# Nanobody substitutions at the surface of a Weeksellaceae peptidylprolyl isomerase

The nanobody covers a mixed surface of its target, a peptidylprolyl isomerase from Weeksellaceae: strands bearing aromatic side chains, one face of a helix, and loops rich in polar groups. All structures and effects described here are computed, with each outcome judged from a predicted interface and nothing measured in the laboratory.

Target sequence: MKKGLVLFLFFVTGVVFSQTKNNKTYYFFSIAYGQDNEVYVTDVYEASIDNKDIYGKLADRYTKFQNYLLKNGTISSLKEIQTGYEKNYQKKEQAEAEQKYFLSTLEKQQFTAKMINYSL

Starting nanobody: EVQLVESGGGLVQPGGSLRLSCAASGFTLSDYQMHWVRQAPGKGLEWIGRISISGKAFYAPSLKSLVTISRDNSKNTLYLQMNSLRAEDTATYYCVRFNPGRLFDGYDHWGQGTTVTVSS

The two are predicted to dock like this:
Amino acid sequence: MKKGLVLFLFFVTGVVFSQTKNNKTYYFFSIAYGQDNEVYVTDVYEASIDNKDIYGKLADRYTKFQNYLLKNGTISSLKEIQTGYEKNYQKKEQAEAEQKYFLSTLEKQQFTAKMINYSL
Amino acid sequence: EVQLVESGGGLVQPGGSLRLSCAASGFTLSDYQMHWVRQAPGKGLEWIGRISISGKAFYAPSLKSLVTISRDNSKNTLYLQMNSLRAEDTATYYCVRFNPGRLFDGYDHWGQGTTVTVSS
Repeated sequence: MKKGLVLFLFFVTGVVFSQTKNNKTYYFFSIAYGQDNEVYVTDVYEASIDNKDIYGKLADRYTKFQNYLLKNGTISSLKEIQTGYEKNYQKKEQAEAEQKYFLSTLEKQQFTAKMINYSL
Repeated sequence: EVQLVESGGGLVQPGGSLRLSCAASGFTLSDYQMHWVRQAPGKGLEWIGRISISGKAFYAPSLKSLVTISRDNSKNTLYLQMNSLRAEDTATYYCVRFNPGRLFDGYDHWGQGTTVTVSS
């Protein structure tokens, strides 16, 4: 009983500290695949993100992008999106090179890229 | 466990036809876009085509008149029909599941391949 209580308090108090913000600049583009051949692709954009959130809030950022497509009328239902992903990089020129390569892959596979003006 | 098993390869004379099968297990085939790719001996990967979730097929322009991709959802099986086969069609043929994420090409599962040899 007493050993378990001490270990619990030690883990809670010793491990749970308020974390300091550590914002860094990241470069993004996001992708949403439609049901047939439409692929919605953002331009490369930058944002300042707390470093721990680059992985920890990836799903939230992607959900925001999907909702933007719905709100701006690009899609009429979220069910039009099969799947998708955010790409993020620490260097702008890497993000731009990866986006160009990605777009060339889409063209080779007979997808139609729809370029979306978007940022966080 | 996701698995893809190609079959139907073999030796075929020039001008002949061949139907390849890809049996899928561990997932519902129609929930994903599926692709056919091939690799000729000593060459890189070549994209043949894909079938969308809605069942619409898309092909590499150079192969469009020679191949047909279809699926039978009741058998959870993908097909590649090839006609007017040529020596340059000699390759190992792979079916691949398209599930893009952090991977730039989006292929998360591959079959082991089936080999087609076109020779007189």

Residues are numbered sequentially along each chain, not by an antibody scheme. In the starting model, binder CDR2 residues S52 and S54 hydrogen-bond to target D36, while binder R50 bonds to the target backbone at D36, Q109 and Q110. From CDR3, F98 and P100 rest against target Y33, and Y107 bonds to target Q109. Framework W47 covers target K108, Q109 and Q110. Each design is made from the running best, initially this nanobody, and compared with it.

## 1. D31N+G101L

D31N+G101L ranks lower than the start and is dropped. In CDR1, D31 grazes target Q82, whereas asparagine has no lasting contact. In CDR3, leucine packs against target Y85, which G101 only brushes. The added packing brings no net benefit, and either substitution could be responsible.

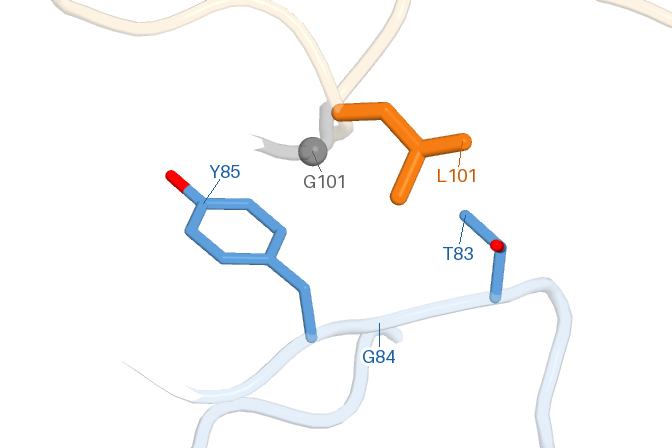
Binder G101L near target T83, G84 and Y85, with the old side chain in gray, the new one in orange and target residues in blue. These views use one predicted model apiece and draw its polar contacts as dashes; the text goes by what most predictions agree on, which may be fewer bonds.

## 2. G101W+F104W

The CDR3 pair G101W+F104W is disfavored by the calculation, so the start remains the running best. Binder W101 only skims target G84 and Y85. W104 keeps the contact that F104 makes with target Y101 and extends to E98 and F102 on the same helix. This wider coverage does not explain the decline.

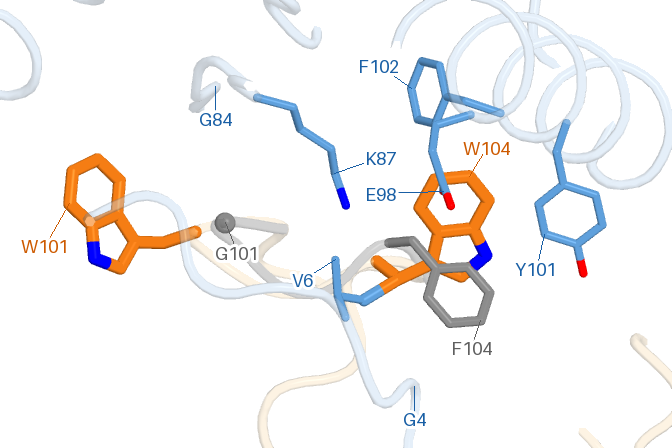
Binder F104W and G101W, with target residues including G84, K87, E98, Y101 and F102.

## 3. F98W+G101F

With F98W+G101F, the modelled interaction gets much weaker, and neither substitution is kept. Binder F98 ordinarily lies against target Y33 and F111, but the variant cannot be placed reliably. Tryptophan may be too large for that aromatic patch, although the new ring at binder position 101 could also contribute.

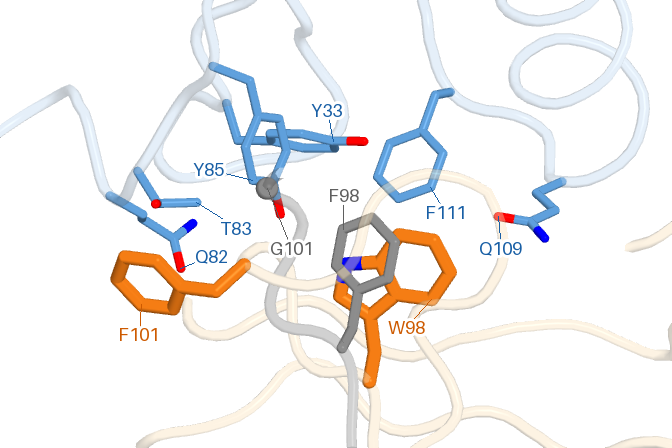
Binder F98W and G101F, with target Y33, Q82, T83, Y85, Q109 and F111.

## 4. F104W

F104W alone leaves the ranking about the same and is not adopted. The original phenylalanine touches target Y101, while tryptophan here finds no consistent partner. This suggests that the ring's contact with the helix contributes little in the starting nanobody.

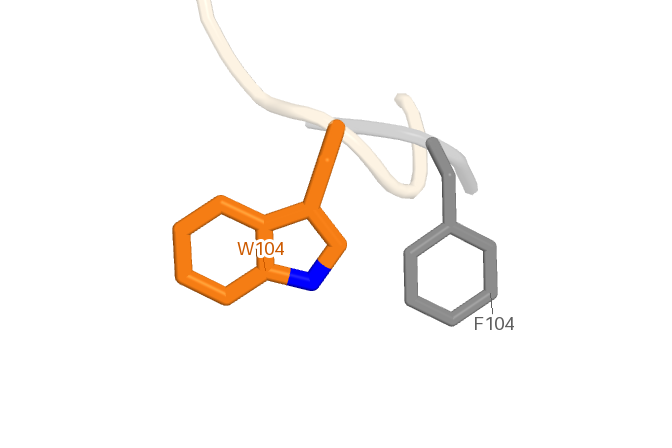
Binder F104W, with the old binder laid onto the new pose and no target residue close enough to draw.

## 5. S54R+F58Y

S54R+F58Y, both in CDR2, is predicted to stabilize the complex and becomes the running best. Binder position 54 trades its hydrogen bond to target D36 for packing and a backbone-to-backbone bond with target Q35. Y58 retains the ring contacts with target N37 and Q110 and adds packing and a hydrogen bond to D36, as its hydroxyl allows.

Elsewhere, the backbone of binder F98 bonds to target Q82, binder P100 meets target Y85, and binder R102 reaches target L58. The gain cannot be assigned to either substitution alone.

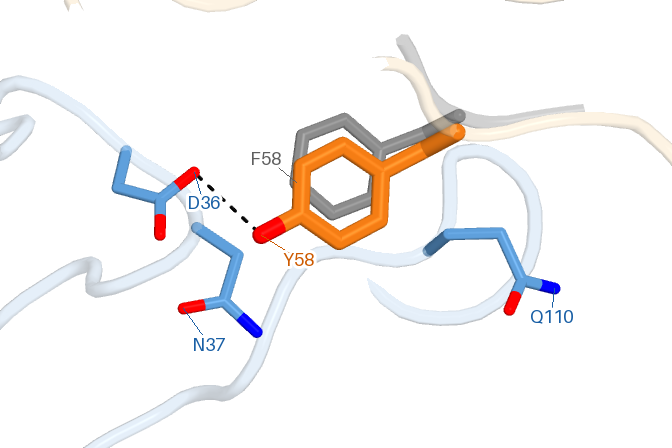
Binder F58Y beside target D36, N37 and Q110.

## 6. L103F

L103F ranks higher and is carried forward. Neither leucine nor phenylalanine at this CDR3 position holds a persistent target contact in these models, so direct packing does not account for the result. Neighboring binder R102 gains contact with target Y85, which may reflect a shift in the loop.

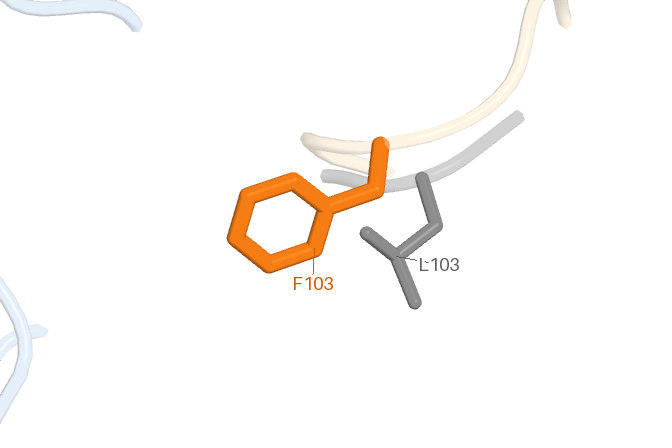
Binder L103F, with no target residue near enough to be shown.

## 7. Q33K+G101K

Q33K+G101K is expected to hurt substantially and is set aside. In the running best, CDR1 residue Q33 bonds to the backbone of target D36 and leans on target F111, while binder G101 lightly touches target Y85. The variant has no dependable pose. Burying a lysine charge beside target F111 could be costly, but that substitution is not tested alone.

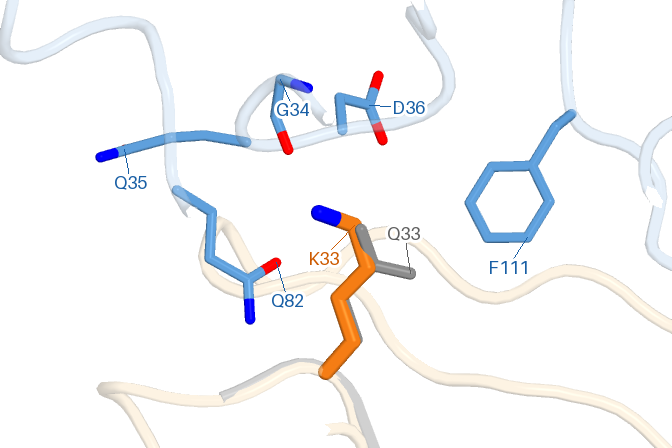
Binder Q33K laid onto the earlier design's pose, with target G34, Q35, D36, Q82 and F111.

## 8. S52L+P100M

S52L+P100M ranks far lower, leaving the running best unchanged. Leucine cannot supply the side-chain hydrogen bond from binder S52 to target D36. Methionine replaces the rigid ring of binder P100, which sits against target Y33, T83 and Y85. Either loss might matter, but the variant's placement is too uncertain to show new contacts.

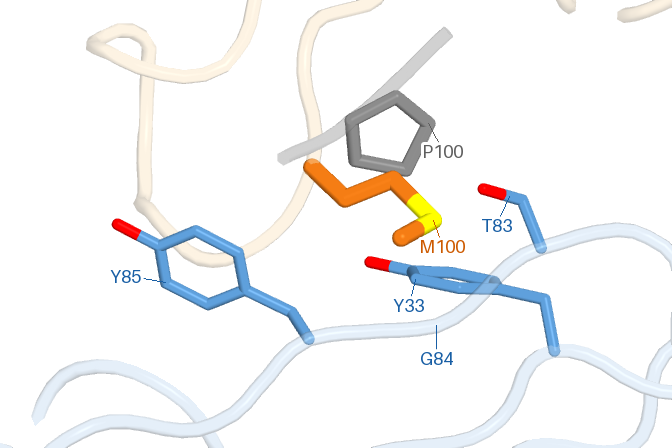
Binder P100M near target Y33, T83, G84 and Y85.

## 9. R50N+Y58H

The CDR2 pair R50N+Y58H is strongly disfavored and is discarded. Binder R50 bonds to the target backbone at D36, Q109 and Q110 and lies against F111, bridging separate loops. Asparagine is probably too short to do this, and histidine may not reproduce the bond from binder Y58 to target D36. No reliable arrangement emerges to confirm either idea.

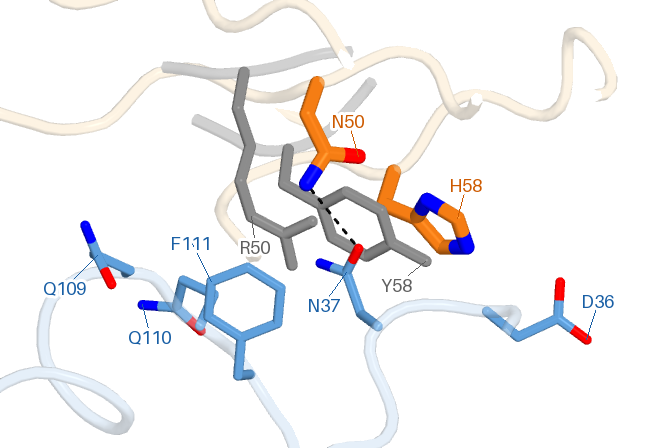
Binder Y58H and R50N, with target D36, N37, Q109, Q110 and F111.

## 10. S52I+Y58D

S52I+Y58D is predicted to destabilize the complex severely and is not retained. Both original binder residues hydrogen-bond to target D36. Isoleucine has no hydroxyl, and aspartate would bring a negative charge toward that acidic residue while giving up aromatic packing. These explanations remain inferences, since the variant does not dock convincingly.

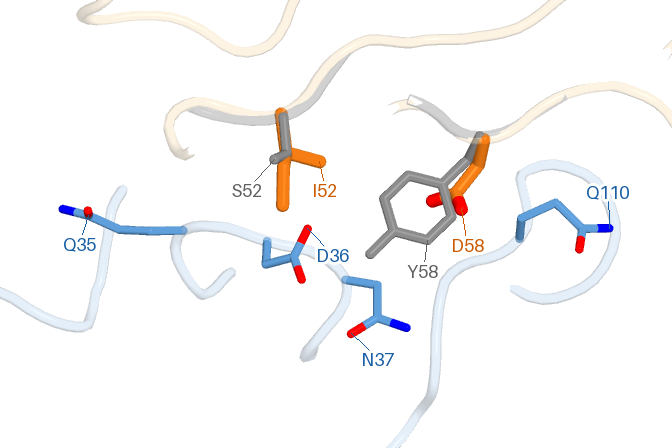
Binder Y58D and S52I laid onto the earlier design's pose, with target Q35, D36, N37 and Q110.

## 11. G101R+F104P

With G101R+F104P, the modelled interaction gets stronger, giving a new running best. Where glycine only brushes target Y85, binder R101 packs against T83 and Y85 and hydrogen-bonds to T83 and the backbone of G84. Binder P104 meets target Y101, which F104 no longer steadily contacts by this stage. Arginine's long, hydrogen-donating side chain seems suited to this strand, and proline may brace CDR3, though their effects are not separated.

The wider interface also shifts. Binder H35 gains packing with target Q109, W47 with target K108, and R50 bonds to target N37. Binder Q33, R50 and S52 all lose their hydrogen bonds to target D36.

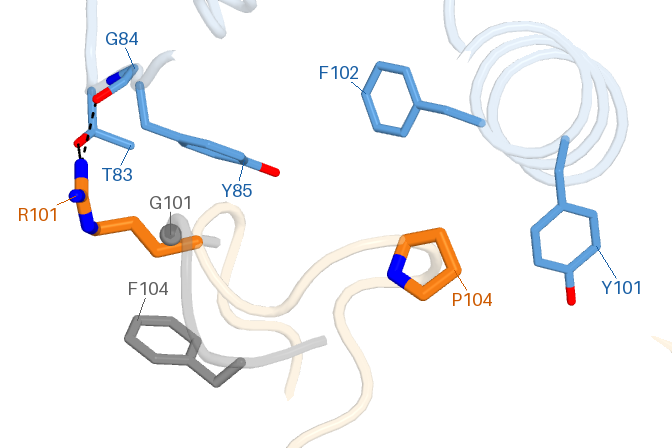
Binder G101R and F104P, with target T83, G84, Y85, Y101 and F102.

## 12. P100F

P100F ranks far below the running best, so proline stays. Binder P100 fits against target Y33 and T83, and its backbone bonds to target Y85. With phenylalanine, the binding geometry is unresolved. Hydrophobic character alone appears insufficient here, and proline's compact shape or backbone restraint may be what matters.

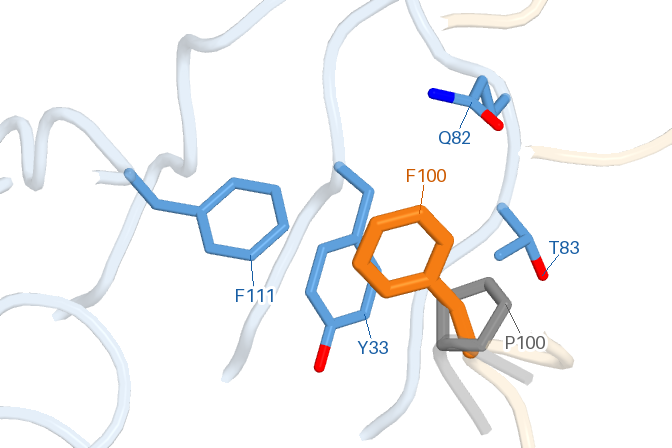
Binder P100F with target Y33, Q82, T83 and F111.

## 13. F98I

F98I is heavily disfavored by the calculation and is rejected. It removes the binder ring that contacts target Y33 and F111, and no trustworthy pose remains. A branched aliphatic side chain probably matches these aromatic partners poorly. Together with the less conclusive tryptophan result in design 3, this points to a preference for phenylalanine's size and flat shape.

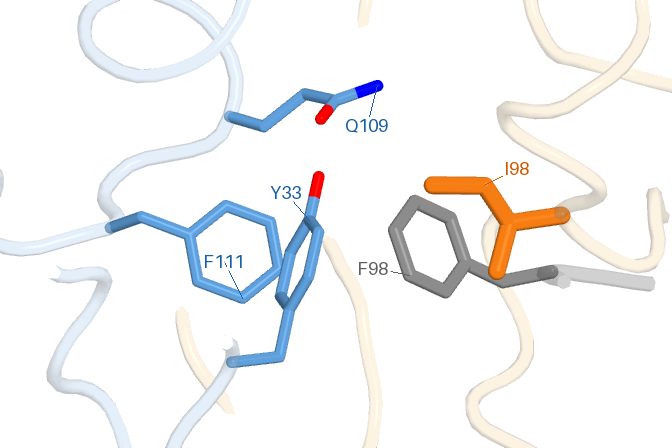
Binder F98I laid onto the earlier design's pose, with target Y33, Q109 and F111.

## 14. H35K+F103L

For H35K+F103L, the modelled interaction gets far weaker, and the running best stands. Binder H35 in CDR1 rests on target Q109. Binder F103, which lacks steady contacts in design 6, now nestles among target F29, I31, Y85, K87, E98 and F102, between the strands and the helix. Leucine may fill this largely hydrophobic pocket less well, or lysine may introduce a poorly accommodated charge. The variant's uncertain pose leaves both possibilities open.

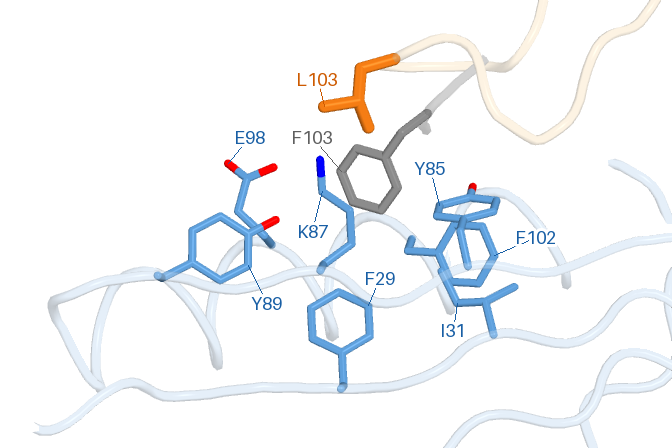
Binder F103L laid onto the earlier design's pose, with target F29, I31, Y85, K87, Y89, E98 and F102.

## 15. P100M

On its own, P100M is expected to hurt greatly and is not kept. Binder M100 contacts target Y33 and F111 and makes a backbone hydrogen bond to Y33, but lacks proline's contacts with target T83 and Y85. Binder F103 gains a backbone bond to target Y85 and packing with T105 and L106.

Meanwhile, binder Q33, H35 and F98 lose their packing with target F111, Q109 and Y33, respectively. Replacing proline thus seems to disturb the surrounding interface more than the new contacts can offset.

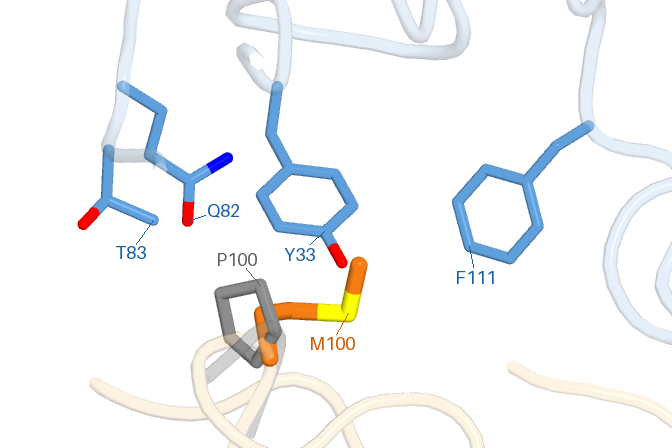
Binder P100M beside target Y33, Q82, T83 and F111.

## 16. Q33Y

Q33Y ranks much lower, and glutamine is retained. The binder's tyrosine keeps the contact with target F111, adds packing with Q35 and D36, and bonds to the target backbone at G34 and D36. Binder S52 and I53 also gain bonds to that loop. However, binder W47 leaves target K108 and binder P100 leaves target T83. Closer engagement of this loop may draw the nanobody away from more valuable contacts.

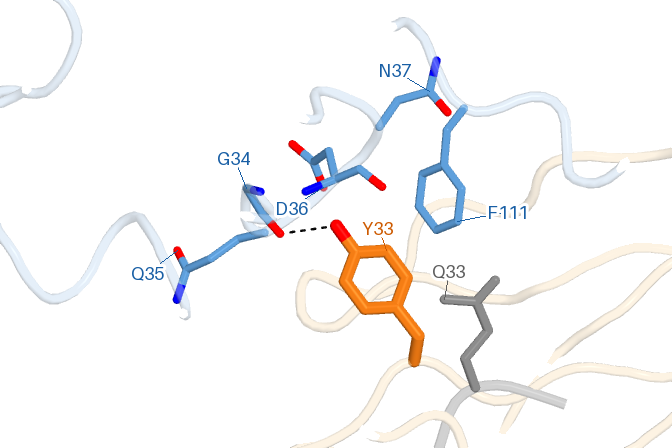
Binder Q33Y with target G34, Q35, D36, N37 and F111.

## 17. Y58F+Y107L

Y58F+Y107L is predicted to destabilize the complex sharply and goes no further. Binder Y58 hydrogen-bonds to target D36, and Y107 in CDR3 to target Q109. Both substitutions remove a hydroxyl, and the variant cannot be positioned with confidence. Lost polar contacts are a plausible cause, with each tyrosine's share unknown.

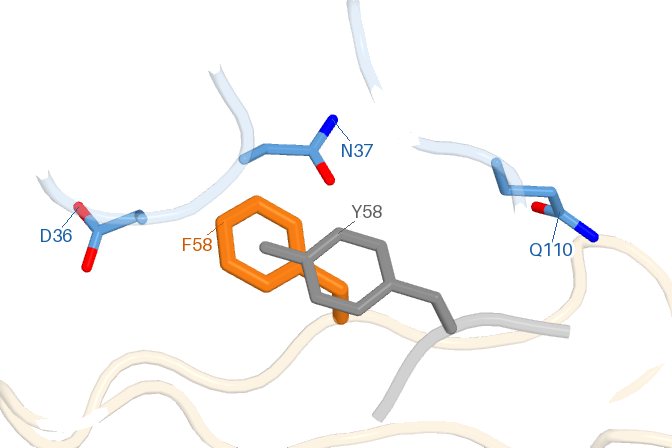
Binder Y58F near target D36, N37 and Q110.

## 18. D105N

D105N is favored by the calculation and becomes the running best. This CDR3 position bonds through its backbone to target Q109 both before and after, while binder Q33 loses contact with target F111. The contacts offer no clear explanation, although removing a negative charge might suit the loop's surroundings.

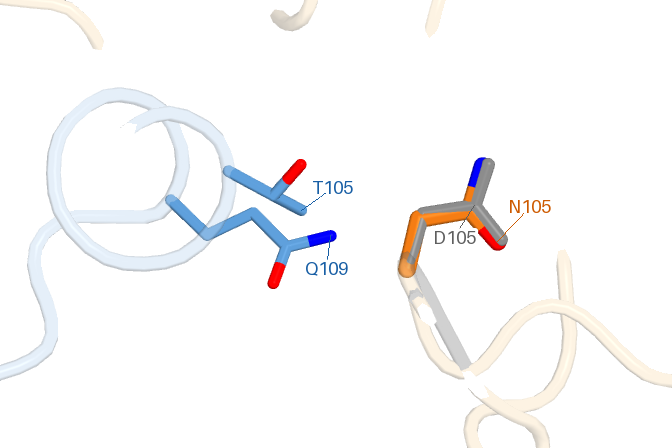
Binder D105N beside target T105 and Q109.

## The resulting design and the target's preferences

The overall best is design 18, which carries S54R+F58Y+G101R+L103F+F104P+D105N. It ranks far higher than the start, and its interface is predicted with confidence.

Final nanobody: EVQLVESGGGLVQPGGSLRLSCAASGFTLSDYQMHWVRQAPGKGLEWIGRISIRGKAYYAPSLKSLVTISRDNSKNTLYLQMNSLRAEDTATYYCVRFNPRRFPNGYDHWGQGTTVTVSS

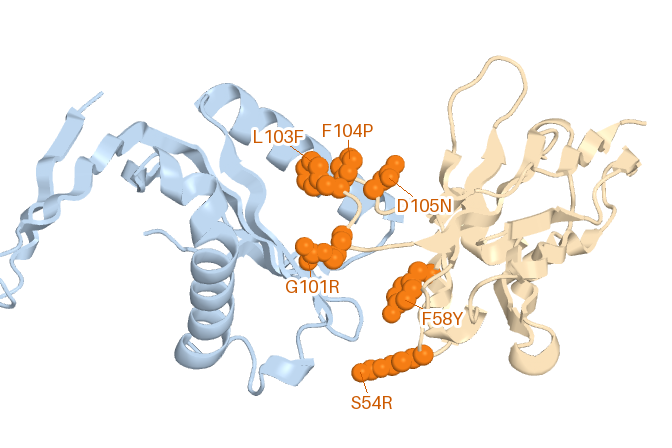
The whole final complex, with the target in pale blue, the binder in pale orange and side chains that differ from the start as orange spheres.

The predictions favor a binder whose CDR3 closely fits the target's aromatic surface. Single substitutions support phenylalanine at binder position 98 against target Y33 and F111, proline at 100 against target Y33 and T83, and asparagine over aspartate at 105. They also support phenylalanine at 103, which ultimately sits between the strands and the helix. Binder R101, bonding to target T83 and G84, and binder P104, against target Y101, are favored as a pair.

Around this core, the preferred model engages the target's Q109 to F111 loop through packing by binder H35, W47 and P61 and hydrogen bonds from R50, Y107 and the N105 backbone. Binder R50 and Y58 also contact target N37. Binder R54 and Y58 are favored together, although the hydrogen bonds they first bring do not persist in the final model.

The predictions argue against larger hydrophobic residues at binder position 100, isoleucine at 98 and tyrosine at 33. With less certainty, because the evidence comes from pairs, they also disfavor lysine at 33 or 35, aliphatic residues at 52, a shorter side chain at 50 and loss of the tyrosines at 58 and 107. Additional contacts are not expected to help when they displace the packing around binder F98 and P100.